# Fitting a helical minibinder to a methylated-DNA--protein-cysteine methyltransferase

A helical surface that mixes alanine and leucine with arginine, lysine and glutamine poses a double problem: a binder has to cover nonpolar groups while accommodating the charged and polar ones beside them. Here that surface belonged to a DNA repair protein, methylated-DNA--protein-cysteine methyltransferase from Sordariomycetes.

Target sequence: MQAQLLRLIAQSQRTPFEKRVWAALCQVPRGRVTTYGLLSAHLGTSPRAVGNALRRNPFAPQVPCHRVVATGGALGGFKGSWPRDGEGITIAEKRSLLRAEGGRVDGRGRVLGTVWSGFE

Starting minibinder, 78 residues: SKKEYERARKIFPIYKKAVNLLIDHKLSEEIKKKIEEFLDYIDKNEERFAKMPDEEFKKILEELEKKYKELEELVKAQ

Here is the predicted structure of the unmutated complex.
């Protein structure tokens, strides 16, 4: 259940900002994606700051940083800055997870379909 | 089971709000401990809550909501 994951986030030795980003990520349903812009708007911060927090996600893939894409569906992070060597996941892992969840990814590696924005 | 799932869905919003107190506030160690003890209580009793009679569960849910409000007030008062 999602409850245990939220508690792990809260107990982690991470910044309050990172915890807020990761807790909000837990709302994004399996098989859906959101954008750096929508998540950062919800949190009252910049897409770059969100991207940095996603790169440092120690709970991937359970905390679903792979469900955040750039506007237009690109997987490479805000302005292509998705980490290749961080605590999070690689672009290849992100693509694989999205496809496993029923997401459609085109020949250019872009996620298709409407973005989710139901943050609370 | 269906009953277990429905009961977990009623508890989860209370649990989530208590976790958010830990995330969104700078807390004294005393208040942080009280919130963590509340969360521990819920975690440790998951099976009991799922199996207890409906009347008892309704009472437990009311008690959890009341306890959350007490914790929220402590956080606001610090």
């Amino acid at each position: 259940m999602q409850a245990q994951l939220l508690r792990l986030i809260a107990q982690s030795q991470r910044t309050p900002f990172e915890k807020r980003v990761w807790a909000a990520l837990c709302q994004v349903p399996r098989g859906r994606v959101t954008t750096y812009g929508l998540l950062s708007a919800h949190l009252g911060t910049s897409p770059r700051a969100v991207g940095n927090a996603l790169r440092r996600n120690p709970f991937a893939p359970q905390v679903p940083c792979h469900r955040v894409v750039a506007t237009g569906g690109a997987l490479g992070g805000f302005k292509g800055s998705w980490p290749r060597d961080g605590e999070g996941i690689t672009i290849a892992e992100k693509r694989s997870l999205l496809r496993a969840e029923g997401g459609r990814v085109d020949g250019r590696g872009r996620v298709l379909g409407t973005v989710w924005s139901g943050f609370e | 089971s269906k009953k277990e799932y429905e009961r977990a869905r009623k508890i989860f919003p209370i649990y989530k709000k208590a976790v958010n107190l830990l995330i969104d506030h700078k807390l004294s160690e005393e208040i942080k401990k009280k919130i963590e003890e509340f969360l521990d209580y819920i975690d440790k009793n998951e099976e009991r809550f799922a199996k207890m009679p409906d009347e008892e569960f309704k009472k437990i849910l009311e008690e959890l909501e009341k306890k959350y409000k007490e914790l929220e007030e402590l956080v606001k008062a610090q």

All structures and outcomes described here were predicted by a structural model and have not been verified by experiment.

Initially, the binder's first helix lay against target Gln2, Ala3, Leu6, Arg7, Ala10, Lys19 and Arg20, and its second helix met target Arg7. Each variant was made from the template, meaning the best design up to that point.

## Variant 1: L22I/D40Q

Binder Leu22 rested against target Ala10, and binder Asp40 formed a salt bridge with target Arg7. The variant scored below the template and was set aside. It could not be placed reliably on the target. Either branching near the backbone at position 22 or the lost charge at position 40 could have been responsible.

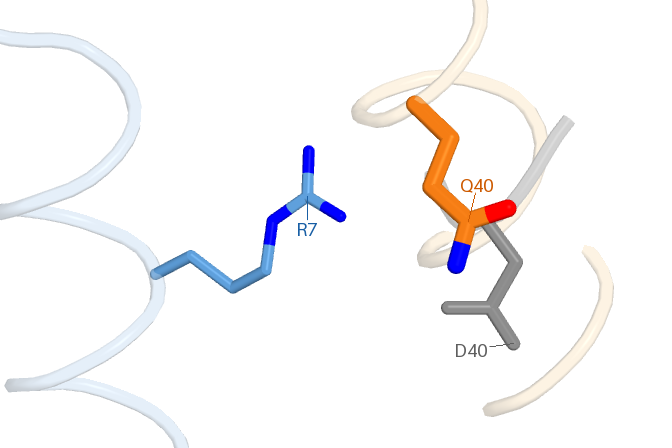
D40Q is shown with target Arg7, with the old side chain gray, the new one orange and target residues blue. Throughout, dashed lines are the polar contacts of just the one model drawn; some don't hold up in repeat predictions, and the text doesn't count them.

## Variant 2: L39F

Binder Leu39, in the second helix, lay against target Arg7. With phenylalanine there, predicted binding was essentially unchanged, and the template stayed. Phe39 kept that contact, binder Asp24 paired with target Arg20, and binder Glu36 gained a salt bridge to target Arg7 and a hydrogen bond to target Gln11. These additions brought no evident advantage.

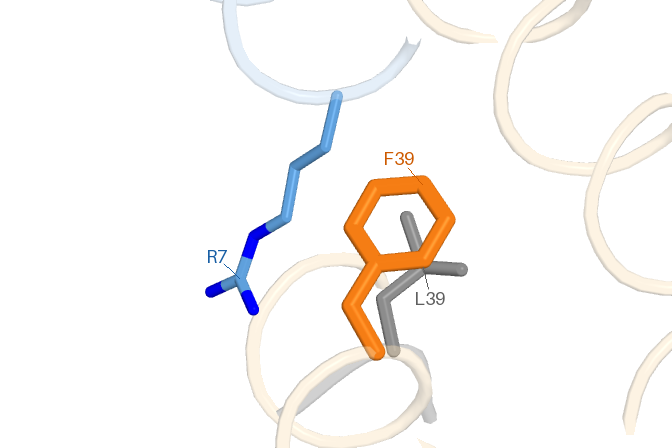
L39F is shown beside target Arg7.

## Variant 3: A8L/K16N

Binder Ala8 grazed target Met1, while binder Lys16 leaned on target Leu6. Predicted affinity decreased, and neither substitution was kept. No dependable binding arrangement emerged. Asparagine may have been too short and polar to replace lysine's hydrocarbon stem, or the added bulk at position 8 may have interfered.

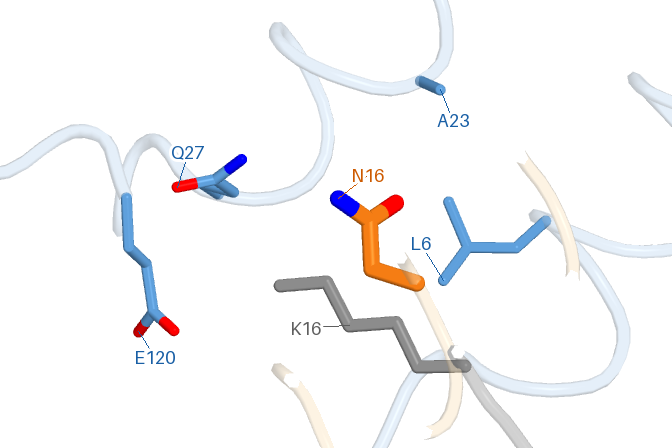
K16N is shown with target Leu6, Ala23, Gln27 and Glu120.

## Variant 4: R7Q/E36D

The binder's own Arg7 had no persistent contact with the target, and binder Glu36 only brushed target Arg7. The variant was superior by the score and became the template. Gln7 stayed off the interface, but Asp36 made a salt bridge and a backbone hydrogen bond with target Arg7, and binder Asp24 paired with target Arg20. The shorter acid plausibly positioned its charge better, although the two substitutions were not tested separately.

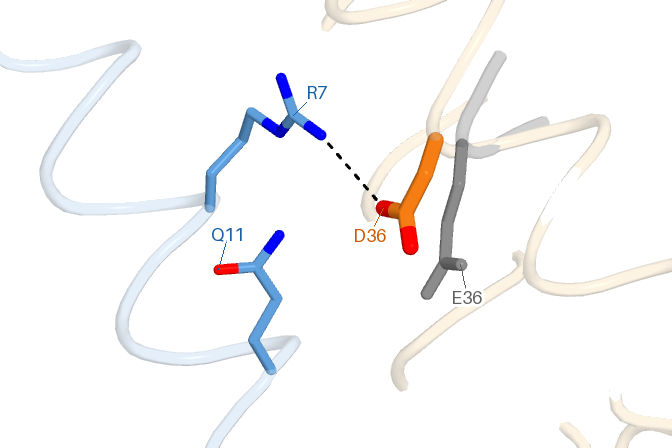
E36D is shown near target Arg7 and Gln11.

## Variant 5: I23W

Binder Ile23 nestled against target Ala10 and Lys19. Tryptophan in its place scored far below the template and was discarded. The model found no convincing placement for the binder, suggesting that the indole ring was too large for this spot.

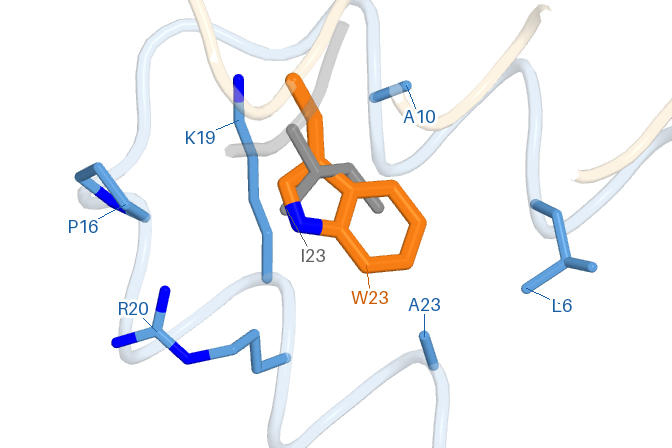
I23W is shown among target Leu6, Ala10, Pro16, Lys19, Arg20 and Ala23.

## Variant 6: L39F

Binder Leu39 still lay against target Arg7, now in a template carrying R7Q/E36D. Predicted affinity increased, and Phe39 was carried forward. It contacted target Arg7, while binder Asp36 gained a hydrogen bond to target Gln11 and binder Lys16 lost touch with target Leu6. An aromatic ring can interact favorably with arginine, but the same substitution had been neutral in variant 2. Its benefit therefore seemed to depend on context, perhaps on the neighboring Asp36.

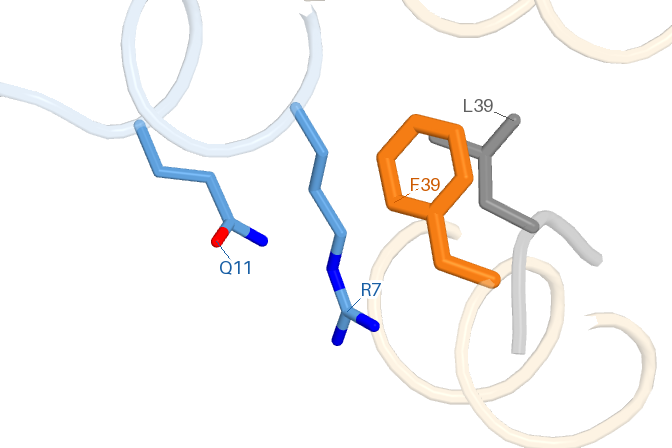
L39F is shown with target Arg7 and Gln11.

## Variant 7: D24M/D40S/D43S

Binder Asp24 formed a salt bridge with target Arg20. Binder Asp40 and Asp43 did so with target Arg7, and Asp43 also touched and hydrogen-bonded to target Gln4. Predicted binding was greatly reduced, so the template stood. The complex was too uncertain to interpret. Removing so much negative charge opposite the arginines was the likely cause, though no single substitution could be blamed.

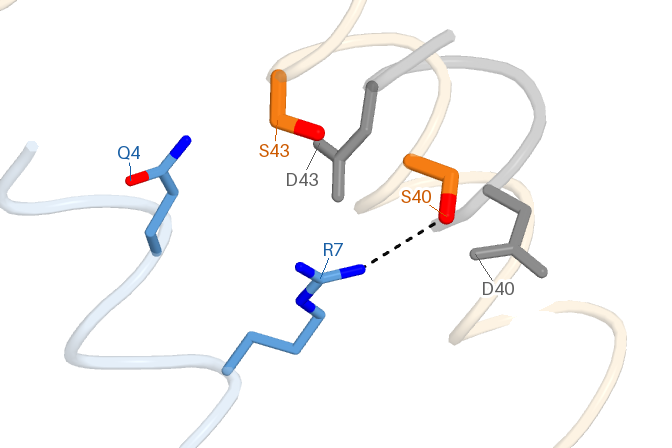
D43S and D40S are shown with target Gln4 and Arg7.

## Variant 8: F12V/Y15E/D43N

Binder Phe12 covered target Ala3 and Leu6, binder Tyr15 lay over target Ala3 and Arg7, and binder Asp43 engaged target Gln4 and Arg7. This combination was far inferior by the score and was dropped. It had no reliable position on the target, possibly because aromatic surface and a salt bridge were removed together.

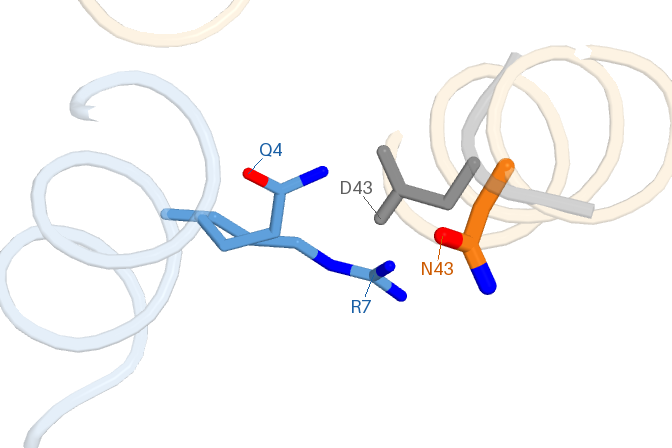
D43N is shown with target Gln4 and Arg7, with the variant superimposed on the earlier design's pose.

## Variant 9: I23F/D40Q

Binder Ile23 contacted target Ala10 and Lys19, and binder Asp40 paired with target Arg7. Predicted affinity decreased sharply, and the template was retained. No trustworthy complex was obtained. Crowding at position 23 would fit variant 5, and a cost for neutralizing Asp40 would fit variants 1 and 7, so both may have contributed.

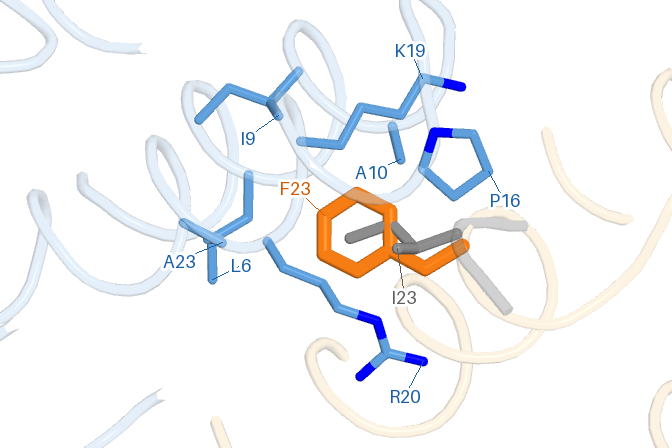
I23F is shown among target Leu6, Ile9, Ala10, Pro16, Lys19, Arg20 and Ala23.

## Variant 10: I14V/E73K

Neither Ile14, in the binder's first helix, nor Glu73, in its third, touched the target consistently. The variant scored above the template and replaced it. Val14 and Lys73 also stayed clear of the target, so the contacts did not explain the gain.

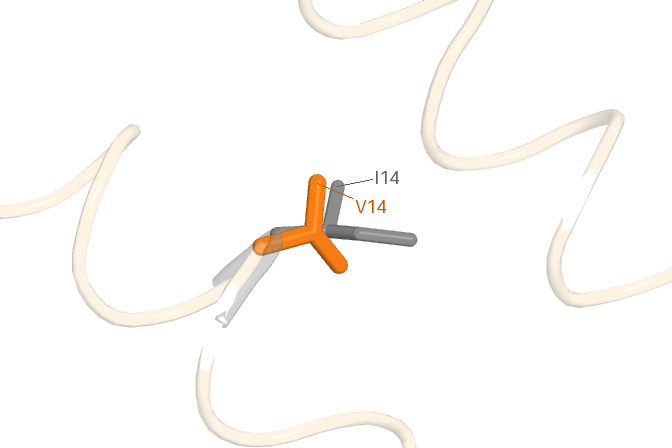
I14V is shown, with no target residue near enough to draw.

## Variant 11: D24G/F39G

Binder Asp24 paired with target Arg20, and binder Phe39 rested on target Arg7. With glycine at both positions, predicted binding was much reduced, and the variant was rejected. Its placement on the target was uncertain. Glycine removed both side chains and, because it favors helices poorly, may also have loosened the fold.

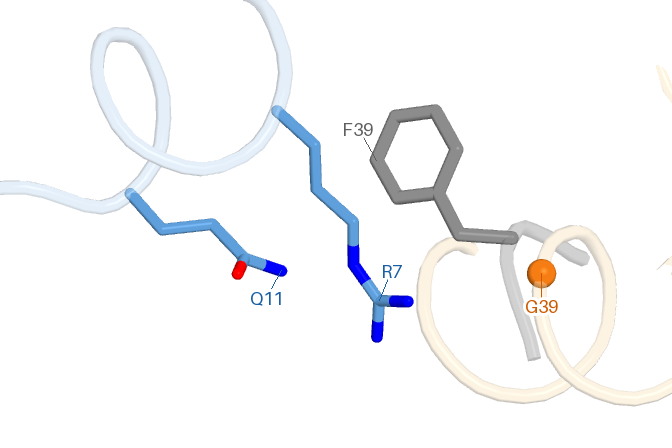
F39G is shown with target Arg7 and Gln11, with the variant overlaid on the earlier design's pose.

## Variant 12: E62K

Glu62, in the binder's third helix, made no lasting target contact. The variant scored far below the template and was not kept. Lys62 was likewise off the interface, yet binder Asp43 and Glu46 lost their hydrogen bonds to target Gln4, and Asp43 lost its packing there too. The contacts did not reveal why. Added positive charge alone seemed an insufficient reason, since variant 10 had included the same charge reversal elsewhere.

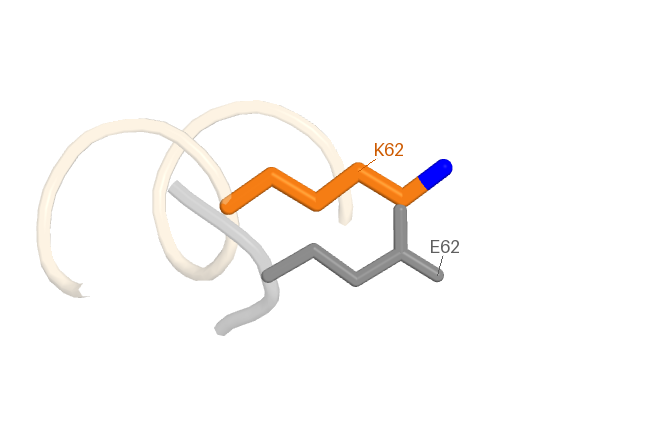
E62K is shown, with no target residue close enough to include.

## Variant 13: I23D

Binder Ile23 sat against target Ala10 and Lys19. Aspartate there was far inferior by the score, and isoleucine remained. The model gave no credible bound arrangement. Despite the nearby target Lys19 and Arg20, this position apparently called for nonpolar packing, and the tryptophan result suggested a limit on size as well.

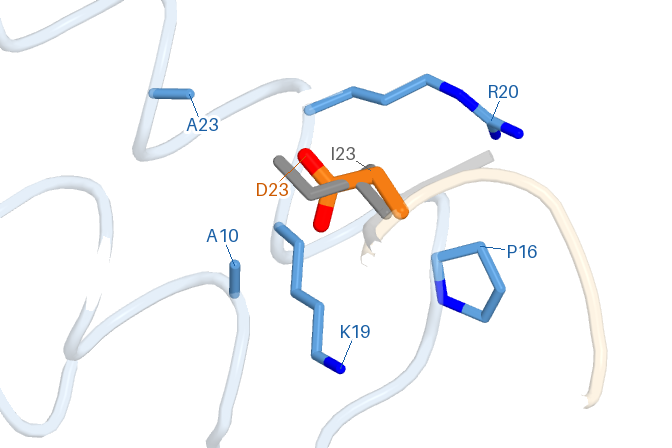
I23D is shown with target Ala10, Pro16, Lys19, Arg20 and Ala23, with the variant placed on the earlier design's pose.

## Variant 14: R9I/F12M/E46P

Binder Arg9 skimmed target Met1, binder Phe12 contacted target Met1, Ala3 and Leu6, and binder Glu46 hydrogen-bonded to target Gln4. Predicted binding was improved, and all three substitutions entered the template. Met12 settled against target Gln2 and Ala3, and binder Lys16 regained target Leu6, while Ile9 and Pro46 had no regular target contact. Flexible methionine may have suited the end of the target helix, but its contribution was not isolated.

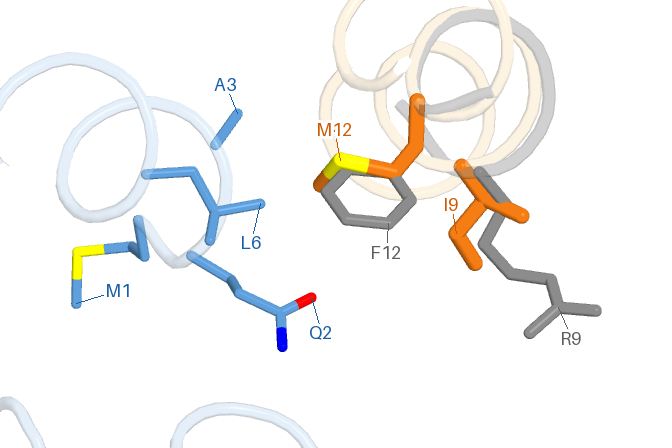
F12M and R9I are shown with target Met1, Gln2, Ala3 and Leu6.

## Variant 15: L22R/D24Q

Binder Leu22 touched target Ala10, and binder Asp24 paired with target Arg20. Predicted affinity decreased steeply, leaving the template in place. Arg22 reached target Ala10 and Gln11 but brought its positive charge near target Lys19, and Gln24 merely grazed target Pro16. Binder Asp36 gained packing against target Gln11 but lost its salt bridge to target Arg7, and binder Met12 left target Gln2. Repulsion and lost charge pairing probably outweighed the new packing.

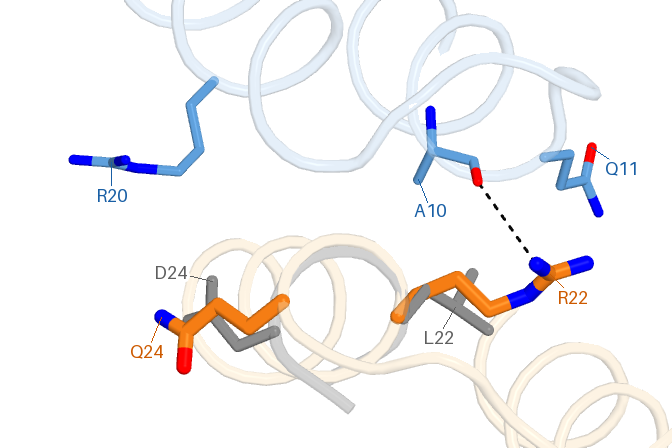
L22R and D24Q are shown with target Ala10, Gln11 and Arg20.

## Variant 16: V19I/D43Q

Binder Val19 contacted target Leu6, while binder Asp43 touched target Gln4 and formed a salt bridge with target Arg7. The variant scored about level with the template and was not adopted. Ile19 spanned target Leu6, Arg7 and Ala10, and Gln43 hydrogen-bonded to target Arg7. Binder Tyr15 traded its packing against target Arg7 for a hydrogen bond to the backbone of target Ala3, and binder Asp36 gained a backbone hydrogen bond with target Arg7. These gains may have offset the lost salt bridge.

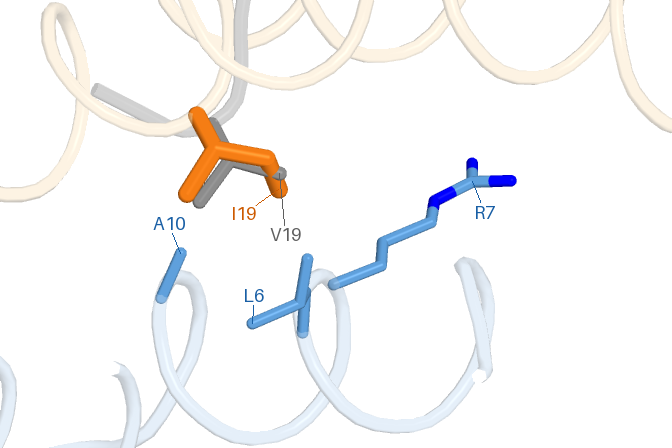
V19I is shown with target Leu6, Arg7 and Ala10.

## The resulting design

The best design was variant 14, which carried R7Q/R9I/F12M/I14V/E36D/L39F/E46P/E73K. It scored far above the starting binder, and its interface was predicted with confidence.

Final sequence: SKKEYEQAIKIMPVYKKAVNLLIDHKLSEEIKKKIDEFFDYIDKNPERFAKMPDEEFKKILEELEKKYKELEKLVKAQ

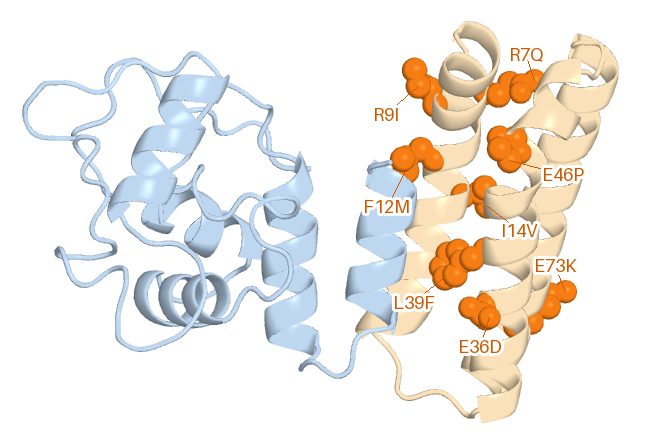
The whole final complex is shown with the target pale blue, the binder pale orange and the side chains that differ from the start as orange spheres.

## What this target wants from a binder

The predictions favored a largely nonpolar face on the binder's first helix, where Met12, Tyr15, Lys16, Val19, Leu22 and Ile23 covered the target strip of Ala3, Leu6 and Ala10. The evidence was clearest at position 23, where a medium-sized hydrophobic side chain scored far above a bulky or acidic one.

They also favored acids facing the target's arginines. Binder Asp24 paired with target Arg20, while binder Asp36, Asp40 and Asp43 surrounded target Arg7 together with aromatic Phe39. These acids were only ever changed alongside other residues, so their individual worth remained uncertain, and glutamine was tolerated at position 43 when accompanied by V19I.

The predictions argued against stripping several acids at once, placing positive charge near target Lys19, or replacing interface side chains with glycine. Substitutions away from the interface moved predicted binding in both directions, so they could not be assumed harmless.